# Editing a nanobody against an antibiotic biosynthesis monooxygenase

The target, an alphaproteobacterial antibiotic biosynthesis monooxygenase (possibly just one domain): MTAHIIETVTFRLEDGVSKQRFLETVAASTEFIKNRPGFIARRLSCGEDGTWVEHIEWATLEAAQSAAAALPKTESVRPFLDCINGPSAVLRHSVLAVSA

The starting binder, a 119-residue nanobody: QVQLAETGGGLVQPGGARTLSCAASESSLKIYLMGWYRQAPGKPRELVAEISFLGAEFYGDSLKGRFTISRDNAANTVNLQMNNLAPEDTALYYCNALIRKGGKIRDYWGQGTQVTVSS

Predicted structure:
């Protein structure tokens, strides 16, 4: 069994996009992500400064990469992507070392 | 109409390096994917590298480690750093982007820039 992968994305919303509007779009993104092979868990949080953190656990790096490749091509999640300021997004993959 | 402007092609010696650059003609676009494909004579077009809207990077299987893609702070320009070039890297390199403009999402292709590695 390969080590699980943590995908983190930090990002800001586009100007004029409310937290409520963005959260409405998250439901479709949740349906996409949770149905991907290798999906384990998703947590999405927002800091006081308006920076969002996406945290997804995947069974393998290949699963994370496959989902990342499909996401921009999936029509149902495009409203979710459109809420996000793309240039602000920073994505990292790391190996899960400790889970408690 | 959005156009993709490619630069950086040309002749290079084996072992050499080259940087390709591709810029979308307009700023403030929603660029879902942007990157590079290549096609050598008699071969199908293949992915070299691309970067996604949220910053995920993808590389062709045999190219990982020699080629690096990056994007500018406005995310409308991508650069492909190619190192340790060999004759098999000789190809026409195309910029490709999946872009939303005016409510429509389309694939855009550059005209291609030739990279030739002398044998």
């Amino acid at each position: 069994m390969t080590a699980h992968i943590i995908e983190t994305v930090t990002f800001r919303l586009e100007d004029g996009v409310s937290k409520q509007r963005f959260l409405e779009t998250v439901a479709a993104s949740t349906e996409f992500i949770k149905n991907r092979p290798g999906f384990i868990a998703r947590r999405l949080s927002c800091g006081e400064d308006g920076t969002w953190v996406e945290h997804i656990e995947w069974a393998t790096l290949e699963a994370a990469q496959s989902a990342a490749a499909a996401l921009p091509k999936t029509e149902s999640v495009r409203p979710f992507l459109d809420c996000i300021n793309g240039p602000s997004a920073v994505l990292r993959h790391s190996v899960l070392a400790v889970s408690a | 109409q959005v156009q993709l402007a490619e630069t950086g092609g040309g002749l290079v010696q084996p072992g050499g390096a080259r940087t390709l650059s591709c810029a979308a003609s307009e700023s403030s676009l929603k660029i879902y994917l942007m990157g590079w494909y290549r096609q050598a004579p008699g071969k199908p077009r293949e992915l070299v590298a691309e970067i996604s809207f949220l910053g995920a990077e993808f590389y062709g299987d045999s190219l990982k480690g020699r080629f690096t893609i990056s994007r500018d702070n406005a995310a409308n320009t991508v650069n492909l750093q190619m190192n340790n070039l060999a004759p098999e890297d000789t190809a026409l390199y195309y910029c490709n982007a999946l872009i939303r403009k005016g409510g429509k999402i389309r694939d855009y292709w550059g005209q291609g820039t030739q990279v030739t590695v002398s044998s």

The site took in helical target residues between Gln65 and Pro87, strand residues Val9 and Ala89 to Leu91, and loop residues Glu14 and Ile84. It offered both nonpolar side chains, such as Leu81 and Ile84, and charged ones, such as Arg78 and Asp82. Numbering is sequential along each chain, with no antibody scheme applied.

All structures and binding effects here are model predictions, and experiments might show something different. Each step edited the current lead, meaning the best binder so far, and was compared with it.

## CDR3 and CDR2 along the target's helices

Step 1, R100K in CDR3, gave a predicted gain and became the current lead. The binder's Arg100 had formed a salt bridge with target Asp82, and Lys100 kept it. Lysine carries the same charge on a smaller group than arginine's flat guanidinium, but the unchanged contact did not explain the preference.

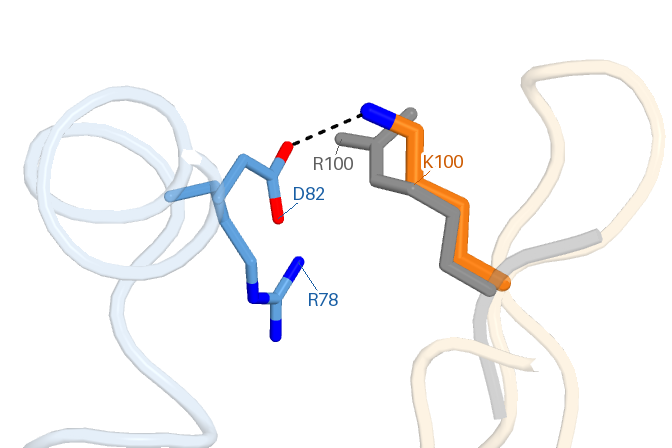
R100K near target Arg78 and Asp82, with the old side chain in gray, the new one in orange and target residues in blue. Here and below, any dashes link polar atoms that lie close in one sampled model; some don't hold up in repeat predictions, and the text doesn't count them.

Step 2 combined L54M/F58Y in CDR2 and underperformed in silico, so both edits were dropped. The binder's Leu54 had rested against target Leu81, Ile84 and Ala89, whereas Met54 traded Leu81 for Val9. At position 58, phenylalanine had covered target Ala68 and Ala69, and tyrosine reached only Ala69. Either conservative swap could have loosened the nonpolar fit.

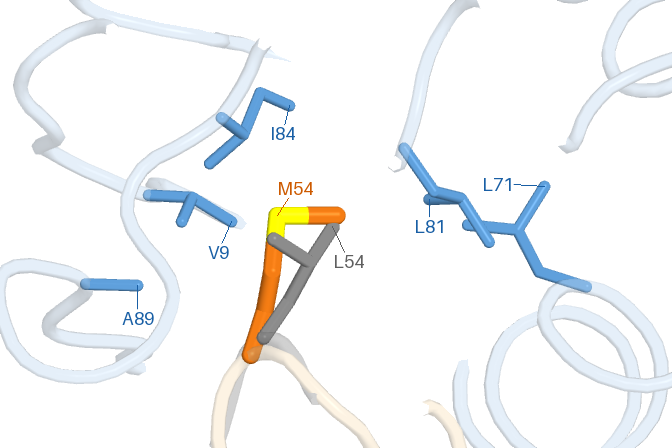
L54M among target Val9, Leu71, Leu81, Ile84 and Ala89.

With S52T/I105V in step 3, the design was expected to be a stronger binder, and both edits were carried forward. In CDR2, Ser52 had only grazed target Pro72, while Thr52 sat against it, plausibly helped by its extra methyl group. In CDR3, Val105 kept the contact that isoleucine had made with target Arg78.

Elsewhere, binder Tyr32 picked up target Pro72 and binder Phe58 reached target Gln65. The binder's Leu33 lost target Pro72 and Lys73, and its Leu54 lost target Ala89. Neither edit was tried alone, so the credit belonged to the pair.

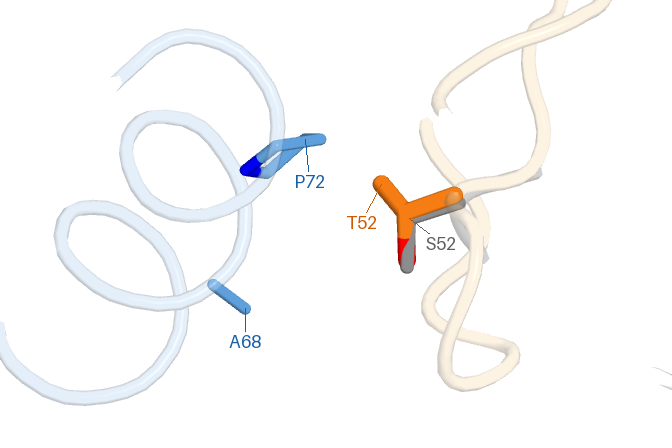
S52T beside target Ala68 and Pro72.

## CDR1 at Asp82 and CDR2 near Ala68

Step 4 was Y32R in CDR1, a large predicted loss that left the current lead in place. The binder's Tyr32 had lain against target Pro72, Arg78 and Leu81 while hydrogen bonding to Asp82. Arg32 formed a salt bridge with Asp82 but kept only Leu81 among the other three.

The backbone of binder Gly103 gained a hydrogen bond to target Arg78. However, binder Lys30 lost its salt bridge with target Glu14, its contact with Asp82 and its hydrogen bond to the Ile84 backbone. The new charge pair apparently could not make up for the missing ring and the disturbed neighbor.

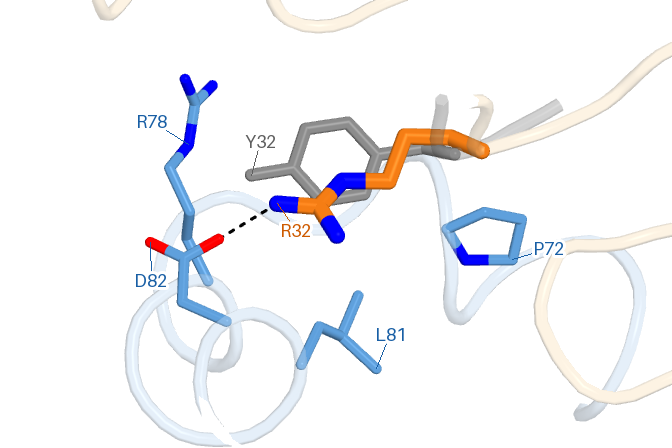
Y32R with target Pro72, Arg78, Leu81 and Asp82.

A56R, the CDR2 edit in step 5, underperformed in silico and was not kept. The binder's Ala56 had made only glancing contact with target Ala68 and Leu91. Arg56 reached Gln65, Ala68, Leu91 and His93 on the target and hydrogen bonded to His93. These added contacts did not account for the result, although restraining a long, charged side chain and stripping away its water may have cost more than they returned.

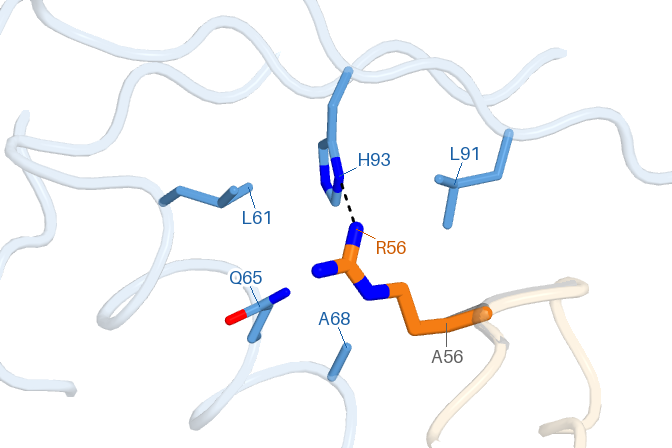
A56R among target Leu61, Gln65, Ala68, Leu91 and His93.

In step 6, Y32F/F58D was expected to be a much weaker binder and was discarded. Lacking the hydroxyl, binder Phe32 lost the hydrogen bond to target Asp82 and only skimmed Pro72, Arg78 and Leu81. Binder Asp58 hardly reached target Ala69, where phenylalanine had covered Gln65, Ala68 and Ala69. A small carboxylate was probably a poor partner for those methyl groups, but the two edits could not be separated.

The binder also lost the contact between Leu54 and target Leu81. New links from its Lys30 to the target's Leu81 backbone, its Glu50 to target Lys73 and its Ala56 to target Ala68 did not compensate.

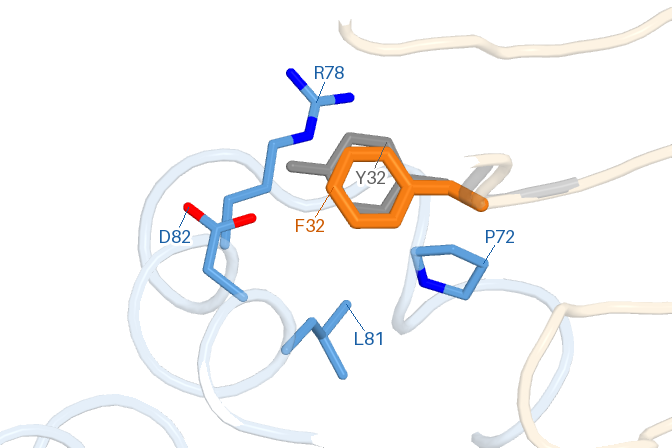
Y32F with target Pro72, Arg78, Leu81 and Asp82.

## The CDR2 tip at Leu81 and Ile84

Step 7 introduced L54G, which underperformed badly in silico and was rejected. In the current lead, binder Leu54 nestled among target Val9, Leu81 and Ile84. Gly54 held no lasting contact, and the nanobody adopted a different pose. Glycine removes the side chain and frees the backbone, so the result suggested that leucine had helped fix the binder's orientation.

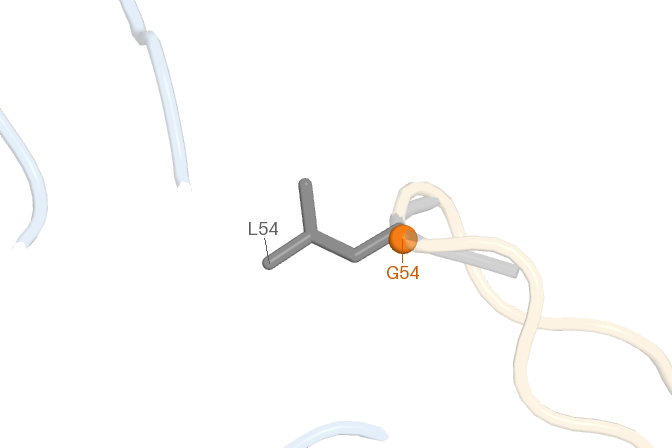
L54G, with the old binder laid onto the new pose and no target residue close enough to be drawn.

F53Y, in step 8, made no appreciable predicted difference, and the current lead stayed. Like Phe53, binder Tyr53 lay against target Leu81, Ile84 and Gly86, and it added hydrogen bonds to the backbone of Ile84 and Gly86. The binder's Leu33 regained target Pro72 and Lys73, but its Lys30 lost the bond to the target's Ile84 backbone and its Tyr32 lost target Pro72. The gains and losses may simply have canceled.

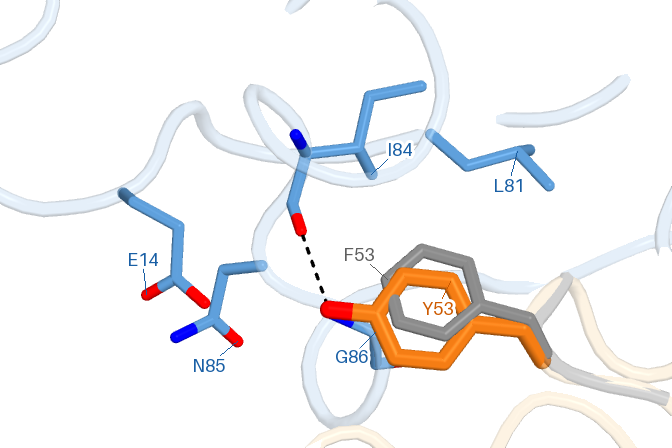
F53Y near target Glu14, Leu81, Ile84, Asn85 and Gly86.

Step 9 tried F53L, which outperformed the current lead in silico and replaced it. Binder Leu53 met the same target residues as phenylalanine had, Leu81, Ile84 and Gly86, while binder Tyr32 lost target Pro72. No new contact explained the gain. A branched aliphatic side chain may have fitted this surface more comfortably than either aromatic ring.

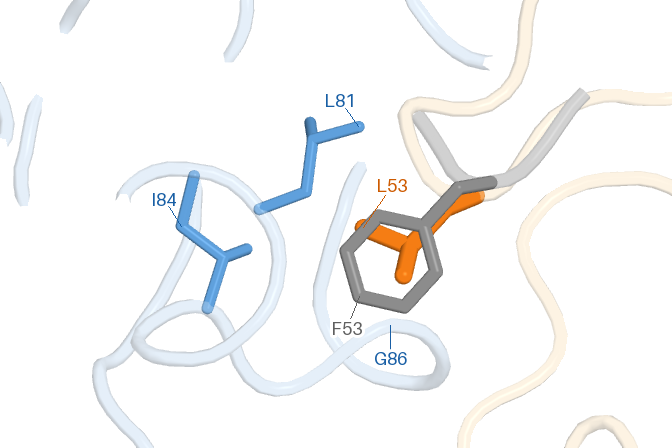
F53L against target Leu81, Ile84 and Gly86.

Step 10, L53K/L54D, brought a large predicted loss and was set aside. The two binder leucines had together covered target Val9, Leu81, Ile84 and Gly86. With lysine and aspartate in their places, the nanobody could not be positioned reliably, so there were no new contacts to read. Burying charges against a nonpolar patch was a likely problem, though neither edit was isolated.

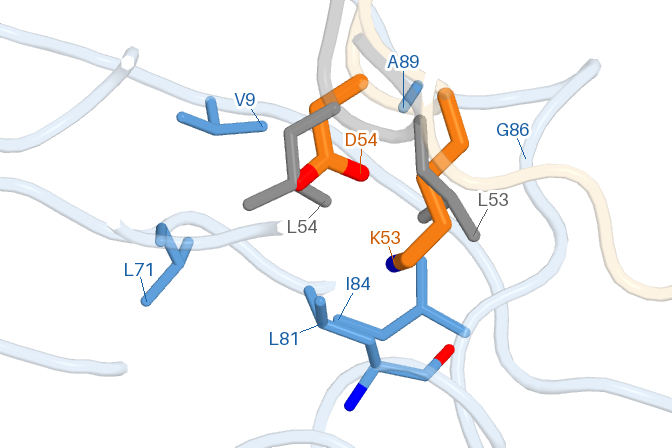
L54D and L53K laid onto the earlier design's pose, with target Val9, Leu71, Leu81, Ile84, Gly86 and Ala89.

The L54P variant of step 11 was expected to be a far weaker binder and went no further. Binder Pro54 gave up leucine's contacts with target Val9, Leu81 and Ile84, instead touching Leu91 and forming a backbone-to-backbone hydrogen bond with it. The binder's Leu53 lost target Ile84, and its framework Arg71 lost hydrogen bonds to the target backbone at Gly86 and Ala89.

Binder Glu50 did pair with target Lys73, and binder Asn73 touched and hydrogen bonded to target Gly86. Even so, proline's short, rigid ring seemed to have left the nonpolar patch uncovered and shifted its neighbors.

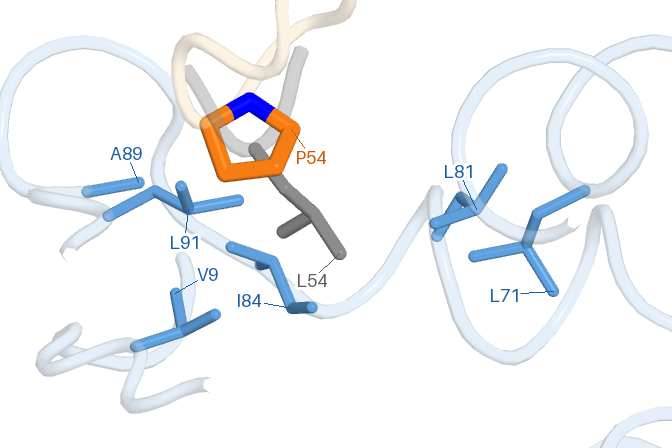
L54P with target Val9, Leu71, Leu81, Ile84, Ala89 and Leu91.

For L54F/K100L in step 12, the outcome was a large predicted loss, and neither edit was retained. Binder Phe54 kept target Val9, Leu81 and Ile84 and added Leu71 and Ala89. In CDR3, Leu100 could not reproduce lysine's salt bridge and merely brushed target Asp82. The missing charge pair could have been responsible, or the larger ring could have crowded the patch. This step did not distinguish the two.

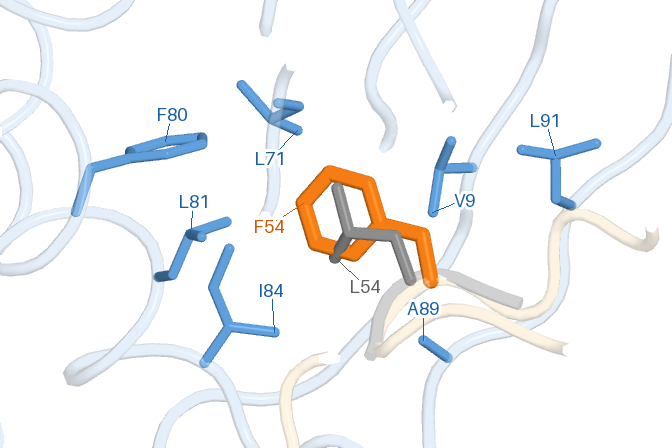
L54F among target Val9, Leu71, Phe80, Leu81, Ile84, Ala89 and Leu91.

Step 13 made the edit L54Q, which heavily underperformed in silico, leaving the current lead unchanged. Where binder Leu54 had engaged target Val9, Leu81 and Ile84, the glutamine variant yielded no trustworthy binding arrangement. Glutamine is roughly leucine's size, so its polar amide was the likely mismatch with these hydrocarbon side chains.

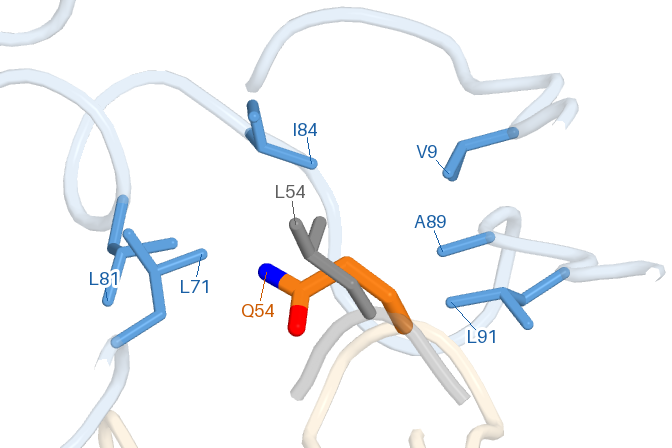
L54Q laid onto the earlier design's pose, with target Val9, Leu71, Leu81, Ile84, Ala89 and Leu91.

## The surface around Arg78 and Leu81

Step 14 paired L53T/L98K and gave a predicted loss, so the current lead held. Binder Leu53 had covered target Leu81, Ile84 and Gly86, but the shorter Thr53 only grazed Leu81, Gly86 and Ala89. In CDR3, Leu98 had lightly touched target Pro72 and Arg78, and Lys98 put a positive charge close to that arginine. Poorer packing and charge repulsion were both plausible causes.

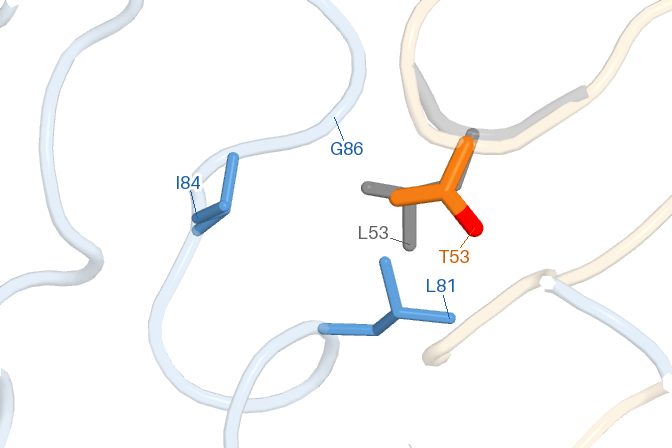
L53T beside target Leu81, Ile84 and Gly86.

Y32T, in step 15, was expected to be a much weaker binder and was not adopted. Binder Thr32 hydrogen bonded to target Arg78, but it lost tyrosine's packing against Arg78 and Leu81 and the bond to Asp82. In CDR2, Thr52, Leu53 and Leu54 also lost target Pro72, Ile84 and Val9, respectively. Tyrosine's bulk and reach may therefore have helped seat the neighboring loop too.

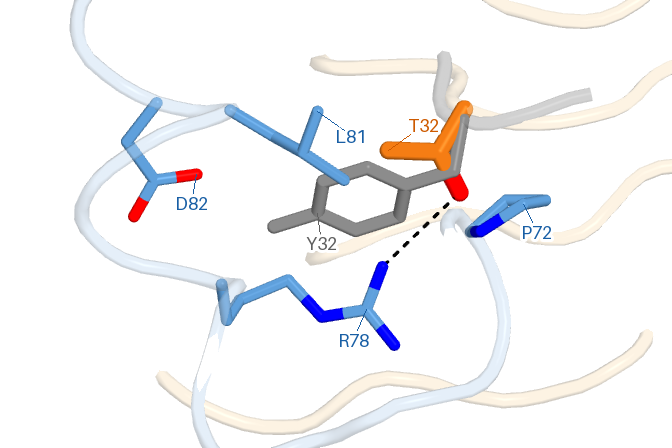
Y32T with target Pro72, Arg78, Leu81 and Asp82.

Step 16 applied Y32R again, now to a binder carrying Leu53, and it was dropped after a large predicted loss. Binder Tyr32 had engaged target Arg78, Leu81 and Asp82, but this time the arginine variant had no dependable pose. As in step 4, a flexible positive side chain appeared to be a poor substitute for the ring and its hydroxyl.

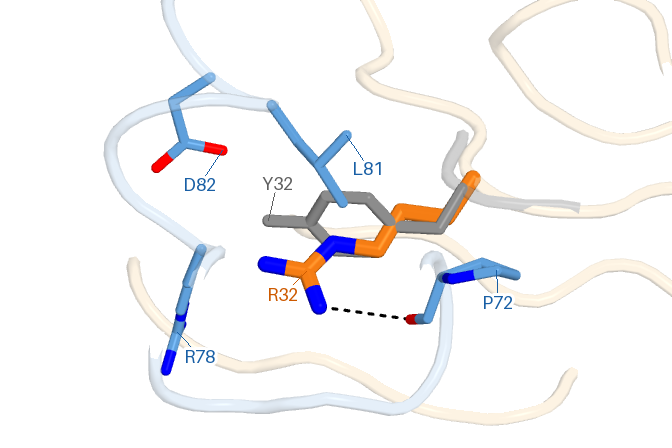
Y32R alongside target Pro72, Arg78, Leu81 and Asp82.

## The whole interface

The best design was the one from step 9, carrying S52T/F53L/R100K/I105V. It far outperformed the starting nanobody in silico, and its interface was predicted with confidence.

Its sequence: QVQLAETGGGLVQPGGARTLSCAASESSLKIYLMGWYRQAPGKPRELVAEITLLGAEFYGDSLKGRFTISRDNAANTVNLQMNNLAPEDTALYYCNALIKKGGKVRDYWGQGTQVTVSS

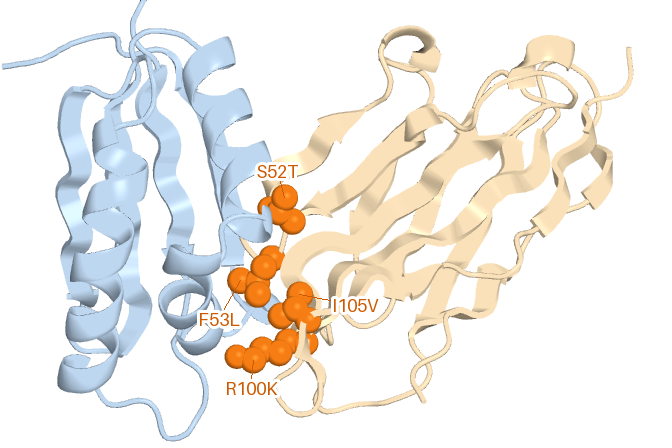
The whole final complex, with the target in pale blue, the binder in pale orange and the side chains that differ from the start as orange spheres.

## What this target wants from a binder

The predictions favored a nonpolar CDR2 tip, with binder Leu53 and Leu54 covering target Val9, Leu81, Ile84 and Gly86. Position 53 accepted aromatic rings but did best with leucine. At position 54, glycine, proline and glutamine each caused a large predicted loss, while methionine, phenylalanine and aspartate appeared only in pairs that underperformed.

At binder position 32, the predictions favored tyrosine, whose ring met target Arg78 and Leu81 while hydrogen bonding to Asp82. They preferred lysine to arginine at position 100, also facing Asp82, and favored Thr52 and Val105 as a pair, against target Pro72 and Arg78. Designs that kept binder Phe58 over target Ala68 and Ala69 fared better, though it was never changed alone.

Several binder residues were never edited, so their importance went untested. Lys30 paired with target Glu14, Leu33 met target Pro72 and Lys73, framework Arg71 bonded to the target backbone at Gly86 and Ala89, and framework Ala75 touched target Pro87.

The predictions argued against polar or charged residues at the CDR2 tip, arginine at binder positions 32 and 56, and possibly added positive charge near target Arg78. Extra contacts alone did not ensure a predicted gain, and the edits that lasted were modest changes of size and shape that preserved charge.